# Fitting a helical minibinder to adenylate kinase

How can a small protein cover a surface that is part oily, part polar and part charged? This largely helical site on adenylate kinase from Cyanophyceae mixes leucines and isoleucines with hydrogen-bonding side chains and arginines. A binder must displace water from all of them and offer something in return.

Target sequence: MRLIILGPPGSGKGTQAEKLASQANIPHISTGELLRIAISQGTSLGKQARTFVESGDLVPDSLVIALMRERLGQQDAQQGWILDGFPCNLTQAHALDSLLQIMGQPYGTVIHLDVEADKLTQRMLQRGRQDDQANIIQQRLAVYQQQTAPLIDFYQRRRCLTHIDGSPTAEIVNSAIQKALKVPVAA

Starting minibinder, 64 residues: SEEEKEKIYQEIASEIQKEVQKAFKKPIKKAKKAGDKKLTDDLELLALLTATKLKQIAHQKLFN

Predicted complex (target, then binder):
Amino acid sequence: MRLIILGPPGSGKGTQAEKLASQANIPHISTGELLRIAISQGTSLGKQARTFVESGDLVPDSLVIALMRERLGQQDAQQGWILDGFPCNLTQAHALDSLLQIMGQPYGTVIHLDVEADKLTQRMLQRGRQDDQANIIQQRLAVYQQQTAPLIDFYQRRRCLTHIDGSPTAEIVNSAIQKALKVPVAA
Amino acid sequence: SEEEKEKIYQEIASEIQKEVQKAFKKPIKKAKKAGDKKLTDDLELLALLTATKLKQIAHQKLFN
Repeated sequence: MRLIILGPPGSGKGTQAEKLASQANIPHISTGELLRIAISQGTSLGKQARTFVESGDLVPDSLVIALMRERLGQQDAQQGWILDGFPCNLTQAHALDSLLQIMGQPYGTVIHLDVEADKLTQRMLQRGRQDDQANIIQQRLAVYQQQTAPLIDFYQRRRCLTHIDGSPTAEIVNSAIQKALKVPVAA
Repeated sequence: SEEEKEKIYQEIASEIQKEVQKAFKKPIKKAKKAGDKKLTDDLELLALLTATKLKQIAHQKLFN
């Protein structure tokens, strides 16, 4: 299984990625975890990433791509993987295609977890965190939609994207994802 | 049509990948033979980013 899981904040994307990775005995790979590990280990890429993270700057795509190249080259990722938070834009999507072609691996399947903005806002407010205000949450969702729309179009044109309702319980969502991954996409 | 453009894009992207890998093959092999791990990694990453950038340009031209 080579899976890209997409979804807005609060969609349950990380929960489903972890469940599926455990069930398939393959790595759950997140961009945030890659950055954190590289920074903590003090690798050359980690030292570069630290500068951007500590200043609050966006990490350049070339640096994220380099970290992803290193991660997907590891032995535990050769039989499959689940990507969470990568790709998050078209540059990264093209980089993933190039990387998989170099490695002689098939392109991943793409799942997008769909949840209505109002429901996402409700879920995120119920977390009770001090910085989770409705207007801030709505801004984050709008940014997600704007940045992700070209990526969704890219994968839809390739006919490898499946929309899954993320509104039900995690168990129901997990079952829906597994059902979709077992059914071939009609041409 | 969008479907025809996607097919054309995939053919172009495949050729871009092949030609970029061909162009970098000898320099990478030389760096590996010299045991220069940093240069090898830098060249492999440059090949990846070069192919990525060319595919982005082709995609943008074809769908915009």

Every verdict on binding here comes from computation, as does every structure, and none is measured. Each trial mutates the baseline, meaning the best design so far, and is compared with it. Mutations are always in the binder.

## The arginine rim and the polar middle

Problem: Do Glu3 to Asn, Gln10 to Tyr and Asp41 to Asn together strengthen the binder's hold on the target?

Solution: No, predicted binding gets weaker. Binder Tyr10 and Asn41 turn glancing contacts into hydrogen bonds with target Arg158 and Arg69, respectively, but position 3 loses its salt bridge to target Arg159. That loss may outweigh the gains, though the three effects cannot be separated.

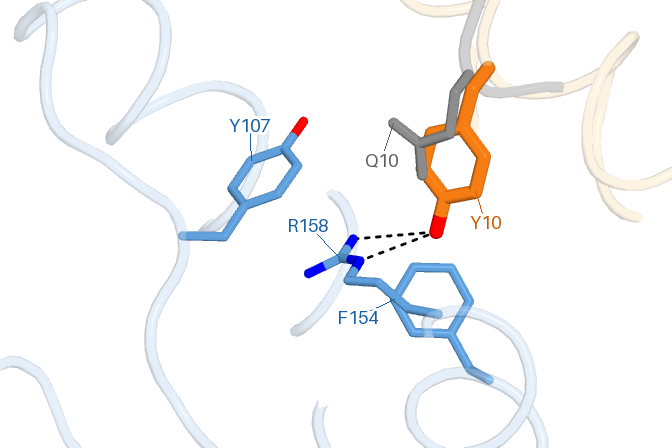
Gln10 to Tyr near target Tyr107, Phe154 and Arg158, with the old side chain gray, the new one orange and target residues blue. These views use one predicted model apiece and draw its polar contacts as dashes; the discussion ignores those that don't recur across predictions.

Problem: Before Lys55 to Asn goes on an order sheet, does it hurt binding?

Solution: Yes, modelled binding suffers. On the binder's second helix, Lys55 hydrogen-bonds to target Ser98 and Gln101. Asparagine keeps only the Ser98 bond, and binder Thr52 loses its own bond to that serine. Lysine's reach seems to support this polar network.

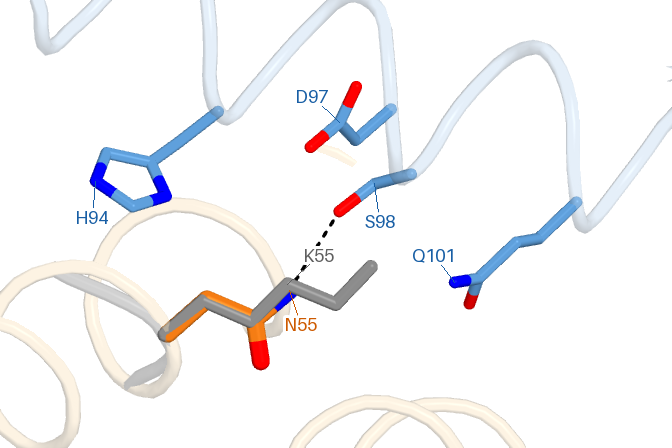
Lys55 to Asn, with target His94, Asp97, Ser98 and Gln101.

Problem: How would binding shift if the binder took on Phe63 to Leu?

Solution: It is predicted to weaken sharply. Both side chains, near the end of the second helix, rest against target Arg157, so the contacts alone do not explain the drop. A flat aromatic ring may suit arginine's flat, charged group better than a branched aliphatic chain does.

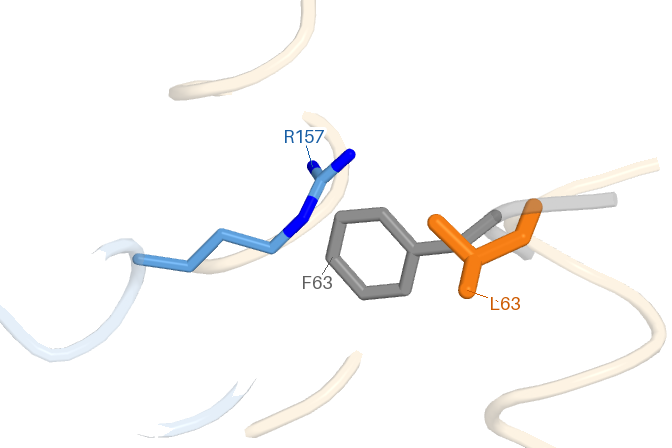
Phe63 to Leu beside target Arg157.

Problem: Does the Glu2 to Arg variant still hold onto the target as well as before?

Solution: No, it holds on far less well in the model. At the start of the binder's first helix, Glu2 forms a salt bridge with target Arg157. Arginine pairs with target Asp153 instead, but brings positive charge close to Arg157. The new bridge apparently cannot repay the lost one and the repulsion.

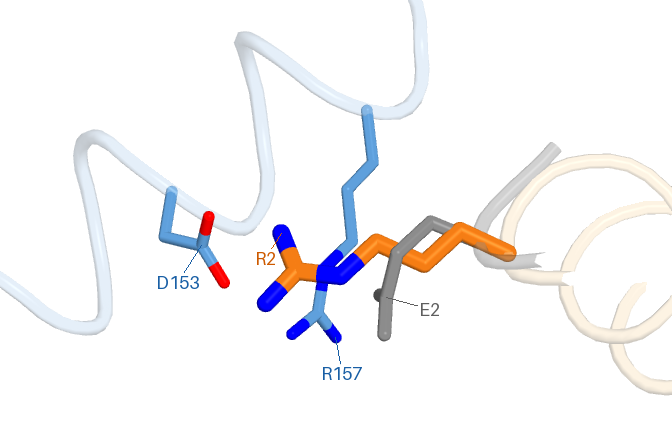
Glu2 to Arg, with target Asp153 and Arg157.

## Around the target's Ile65 and Ile102

Problem: Is the Leu49 to Arg variant a stronger binder?

Solution: No, it is predicted to be much weaker. Leu49, on the binder's second helix, lies against target Ser62 and Ile65, whereas arginine finds no lasting partner. Binder Leu48 also loses touch with target Ile65 and Arg69, although binder Leu45 picks up the latter. A charged group probably disrupts this largely nonpolar patch.

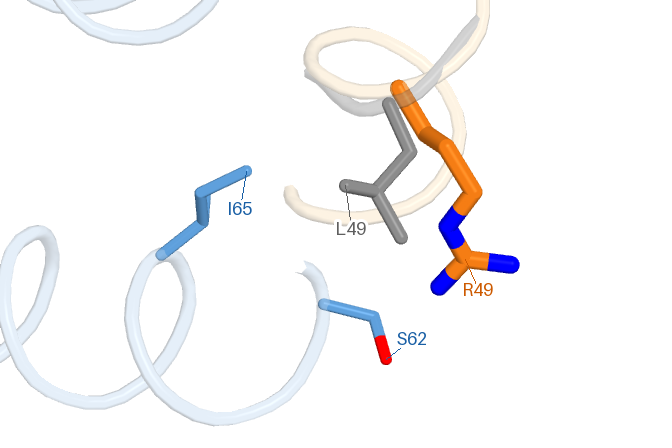
Leu49 to Arg beside target Ser62 and Ile65.

Problem: Does Gln17 to Phe leave affinity intact?

Solution: No, computed affinity drops steeply. From the binder's first helix, Gln17 leans on target Ser98 and Gln101. Phenylalanine trades Ser98 for target Ile102, while binder Thr52 gains contact with target Thr91 and loses its hydrogen bond to Ser98. The ring may unsettle the polar fit nearby.

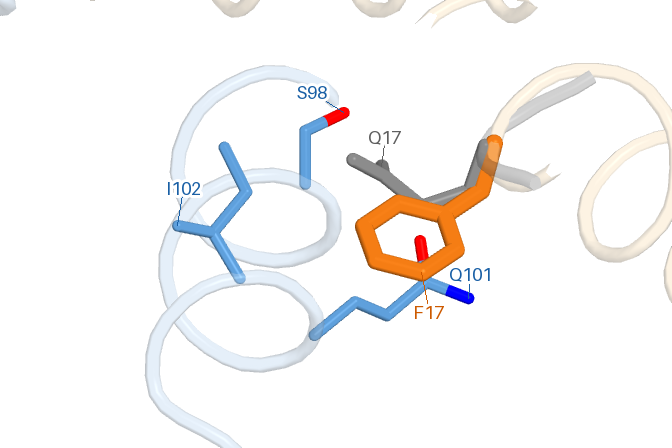
Gln17 to Phe, with target Ser98, Gln101 and Ile102.

Problem: Does Glu44 to Lys strengthen the binder's grip?

Solution: No, predicted binding gets far weaker. Glu44, on the binder's second helix, forms a salt bridge with target Arg69. The lysine variant cannot be placed reliably on the target, so its contacts are unknown. Turning attraction into repulsion is a likely cause.

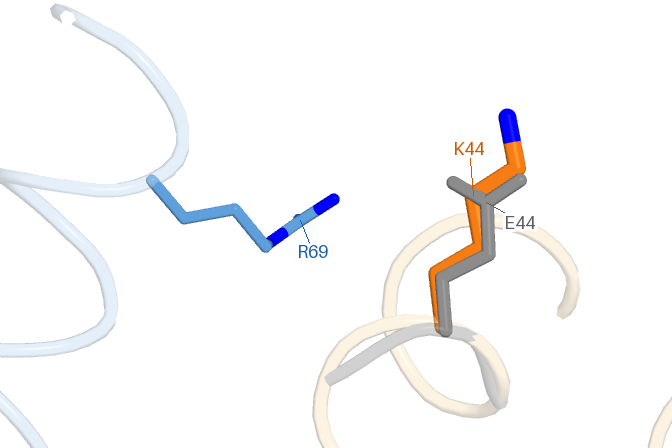
Glu44 to Lys beside target Arg69.

Problem: Before ordering Ser14 to Asp, should we expect it to hurt binding?

Solution: No, it is predicted to help. Ser14, on the binder's first helix, has no stable target contact, while aspartate hydrogen-bonds to target Gln101. A carboxylate is a good acceptor for glutamine's amide, which plausibly explains the gain. Asp14 joins the baseline.

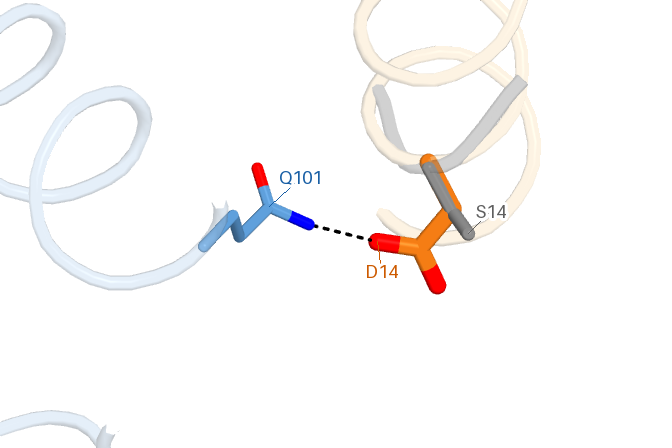
Ser14 to Asp beside target Gln101.

## Along the target's His94 helix and its flanks

Problem: How would binding shift with Tyr9 to Phe, Ala13 to Lys and Gln56 to Glu?

Solution: It is expected to weaken greatly. In the baseline, binder Tyr9 hydrogen-bonds to target His94, binder Gln56 bonds to target Thr91, and binder Ala13 has no persistent contact. The variant has no dependable bound arrangement. Phenylalanine lacks tyrosine's hydroxyl and lysine adds bulk and charge, but this trial alone cannot assign blame.

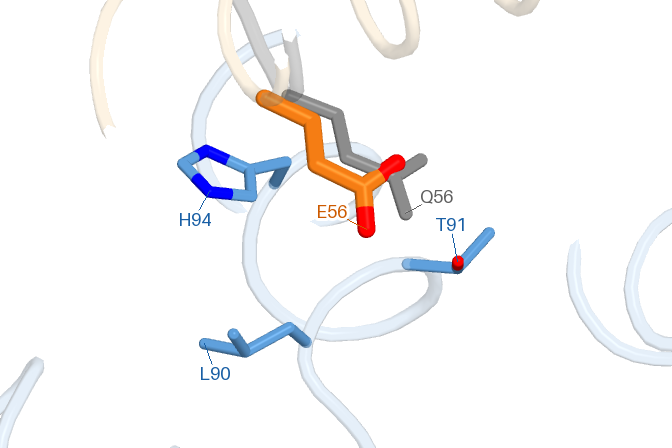
Gln56 to Glu, with target Leu90, Thr91 and His94.

Problem: With Asp41 to Ala, Leu49 to Phe and Gln56 to Ile, does the binder hold on as well as before?

Solution: No, its predicted hold is weaker. Alanine removes the salt bridge that binder Asp41 makes with target Arg69 in this baseline. Binder Ile56 still meets target Thr91 and His94 but loses the hydrogen bond, while binder Phe49 keeps leucine's partners. The lost polar contacts may contribute, though neither is isolated.

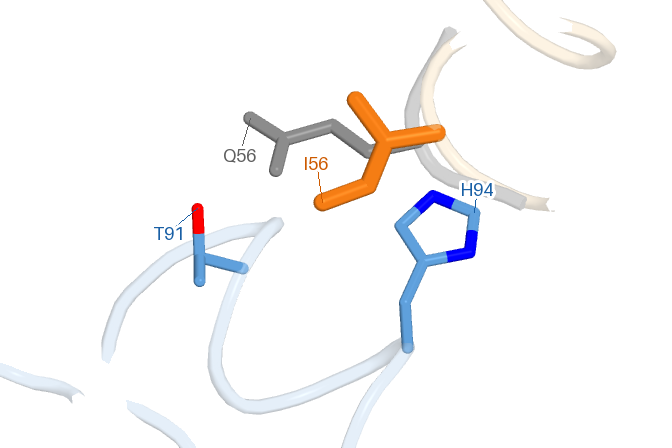
Gln56 to Ile beside target Thr91 and His94.

Problem: Does Ala13 to Lys alone make a stronger binder?

Solution: No, it makes a far weaker one in the model. This first-helix alanine has no regular target partner, yet with lysine the binder's placement becomes uncertain. Smallness may be what the position needs. This mutation could by itself account for the earlier result with Phe9 and Glu56 in the binder.

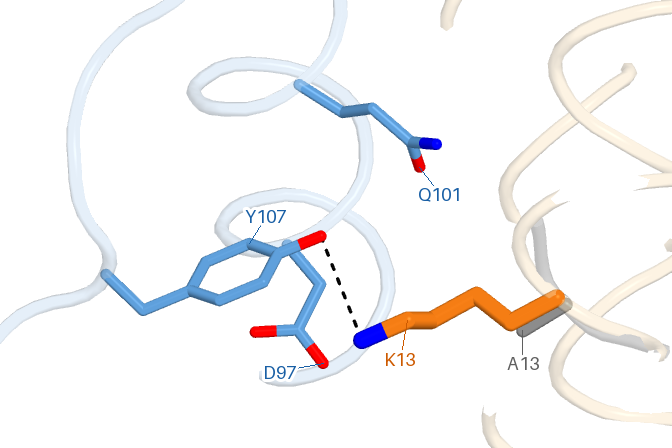
Ala13 to Lys, with target Asp97, Gln101 and Tyr107.

Problem: Do Glu3 to Trp, Leu49 to Met and Gln56 to Leu leave affinity intact?

Solution: Yes, predicted affinity is about the same, and the baseline stays. Binder Trp3 lies against target Arg159 in place of the salt bridge, and binder Met49 keeps target Ile65 but not Ser62. Binder Leu56 gives up target Thr91 and touches target Leu90 and His94. New packing may offset the lost polar bonds.

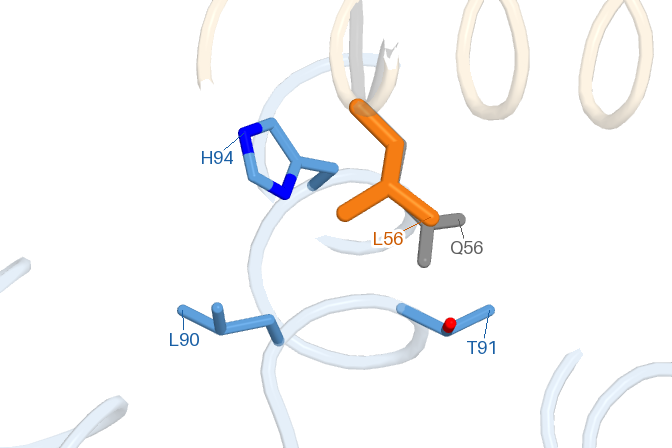
Gln56 to Leu, with target Leu90, Thr91 and His94.

Problem: Do Glu3 to Gln, Glu44 to Pro and Leu48 to Val strengthen binding?

Solution: No, computed binding gets much weaker. The salt bridges to target Arg159 and Arg69 vanish. Binder Leu48 spans target Ile65, Arg69, Ser98, Leu99 and Ile102, but the shorter valine reaches only Leu99 and Ile102. Proline may also distort the second helix. Any of these could matter, and a new contact from binder Gln21 to target Ile102 does not compensate.

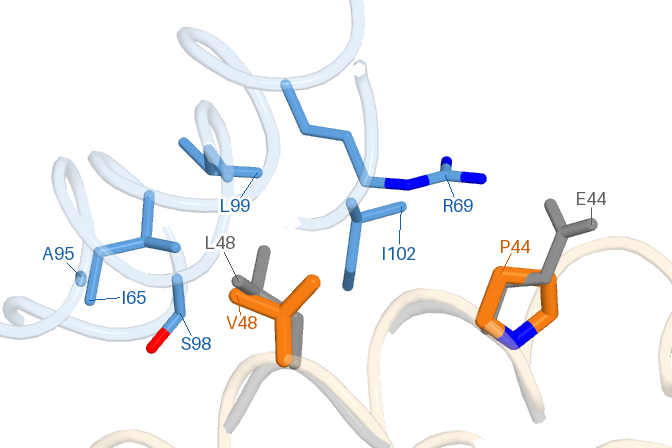
Leu48 to Val and Glu44 to Pro, with target Ile65, Arg69, Ser98, Leu99 and Ile102.

Problem: Before Asp41 to Asn, Leu46 to Ala and Gln56 to Glu go on the order sheet, do they hurt binding?

Solution: No, together they improve predicted binding. All lie on the binder's second helix. Asn41 hydrogen-bonds to target Arg69 in place of a salt bridge, position 46 makes no lasting contact either way, and Glu56 keeps glutamine's contacts with target Thr91 and His94. These contacts do not explain the gain, and no single mutation can take credit. All three enter the baseline.

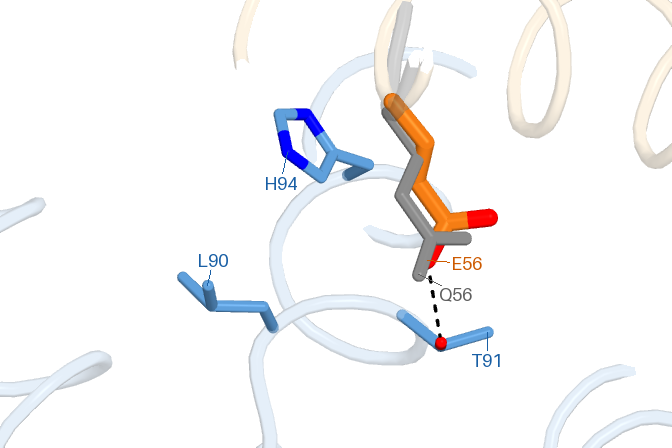
Gln56 to Glu beside target Leu90, Thr91 and His94.

## Around the target's Ser98 and Gln101

Problem: How would binding shift if this baseline took on Ala13 to Lys?

Solution: It is again predicted to weaken severely. Unlike alanine, binder Lys13 hydrogen-bonds to target Tyr107, and binder Glu6 gains contact with target Arg158, but binder Gln17 leaves target Ser98. The long side chain may wedge the surfaces out of alignment. An extra hydrogen bond does not guarantee a better fit.

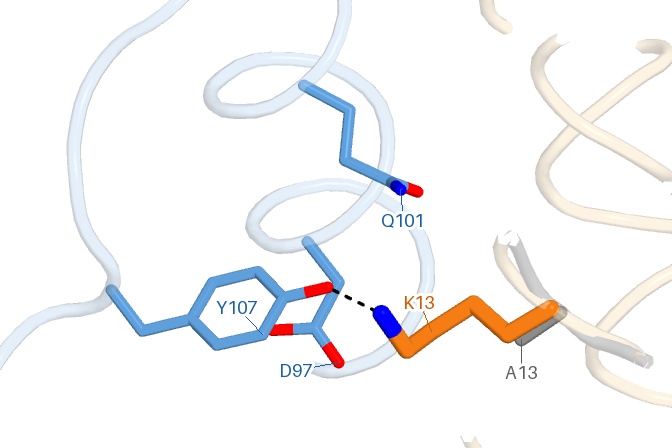
Ala13 to Lys near target Asp97, Gln101 and Tyr107.

Problem: Does the Lys55 to Ser variant still hold on as well as before?

Solution: No, its modelled hold is weaker. Serine only grazes target His94 and loses lysine's bonds to target Ser98 and Gln101. As with asparagine, binder Gln17 shifts from Ser98 to target Ile102, and binder Thr52 loses its Ser98 bond. Both replacements suggest that lysine's length, and perhaps its charge, matters.

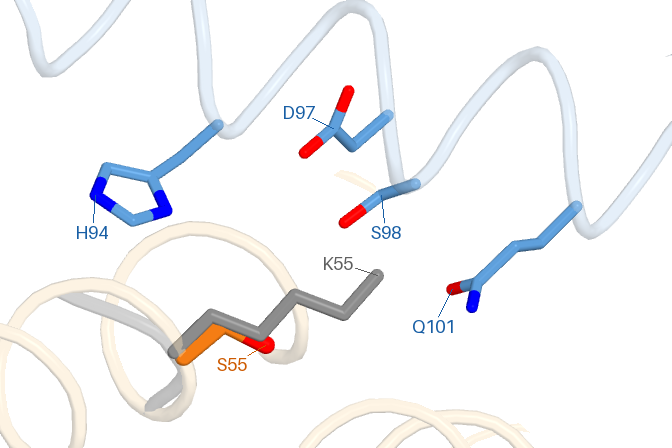
Lys55 to Ser, with target His94, Asp97, Ser98 and Gln101.

Problem: Is the variant with Leu48 to Met, Thr52 to Phe and Glu56 to Asp a stronger binder?

Solution: No, it is computed to be far weaker, and no trustworthy complex emerges. Binder Thr52 normally nestles against target His94 and Ala95 while bonding to target Ser98, so a large ring may not fit. Aspartate may fall short of target Thr91, and methionine may fill leucine's space differently. Their separate effects are unknown.

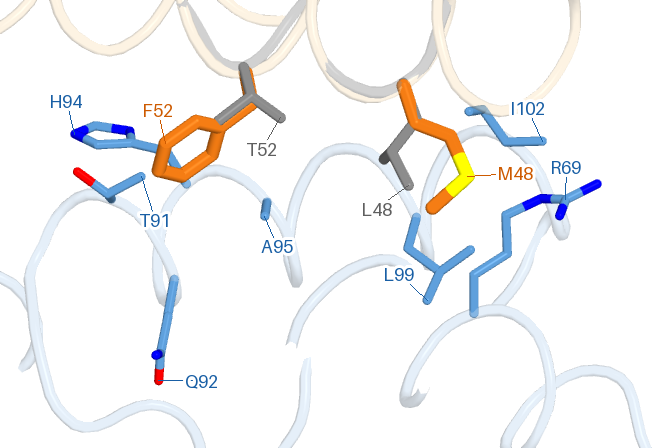
Leu48 to Met and Thr52 to Phe laid onto the baseline's pose, with target Arg69, Thr91, His94, Ala95, Leu99 and Ile102.

Problem: Do Gln17 to Tyr, Leu45 to Lys and Thr52 to Asp leave affinity intact?

Solution: No, predicted affinity falls sharply, and the binding geometry is unresolved. Charges replace binder Leu45, which covers target Ala66, and binder Thr52, beside target Ala95. Burying them is probably costly, and tyrosine may disturb the region around target Ser98 as phenylalanine seems to. The trial cannot distinguish these causes.

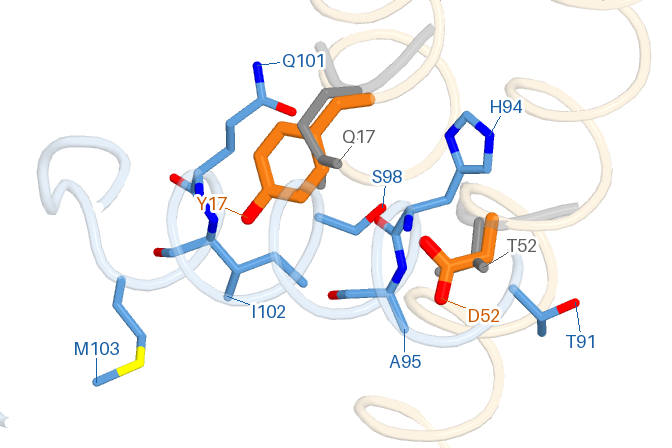
Thr52 to Asp and Gln17 to Tyr laid onto the baseline's pose, with target His94, Ala95, Ser98, Gln101 and Ile102.

## The whole interface

The best design overall carries Ser14 to Asp, Asp41 to Asn, Leu46 to Ala and Gln56 to Glu. It is predicted to bind better than the start, with a confidently modelled interface.

Final sequence: SEEEKEKIYQEIADEIQKEVQKAFKKPIKKAKKAGDKKLTNDLELAALLTATKLKEIAHQKLFN

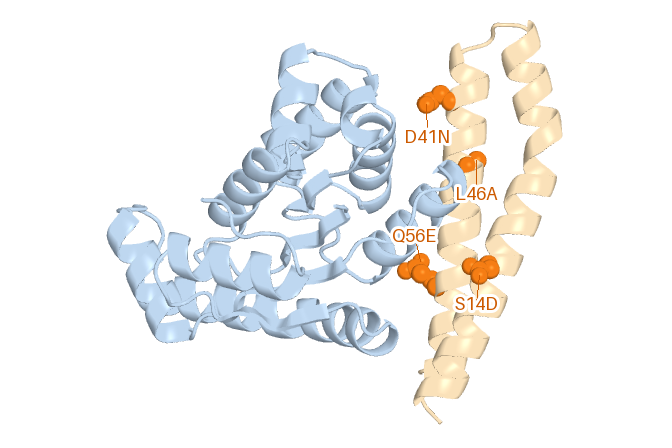
The final complex, with the target pale blue, the binder pale orange and side chains that differ from the start as orange spheres.

The predictions favor a nonpolar patch of binder Leu45, Leu48 and Leu49 over target Ile65, Ala66, Leu99 and Ile102. Beside it, they favor a polar network of binder Asp14, Gln17, compact Thr52 and long Lys55 around target Ser98 and Gln101. Binder Tyr9, Glu56 and His59 surround target His94, although none is tested alone.

At the rim, the predictions favor binder Glu2 and aromatic Phe63 against target Arg157, and binder Glu44 against target Arg69. Binder positions 3, 41 and 56 appear more adaptable, on the evidence of combined mutations only.

They disfavor positive charge at binder positions 2, 44 and 49, lysine in place of the small Ala13, an aromatic ring at 17, a short side chain at 55 and leucine at 63. Less certainly, they also warn against shrinking binder Leu48 or adding bulk or charge at position 52.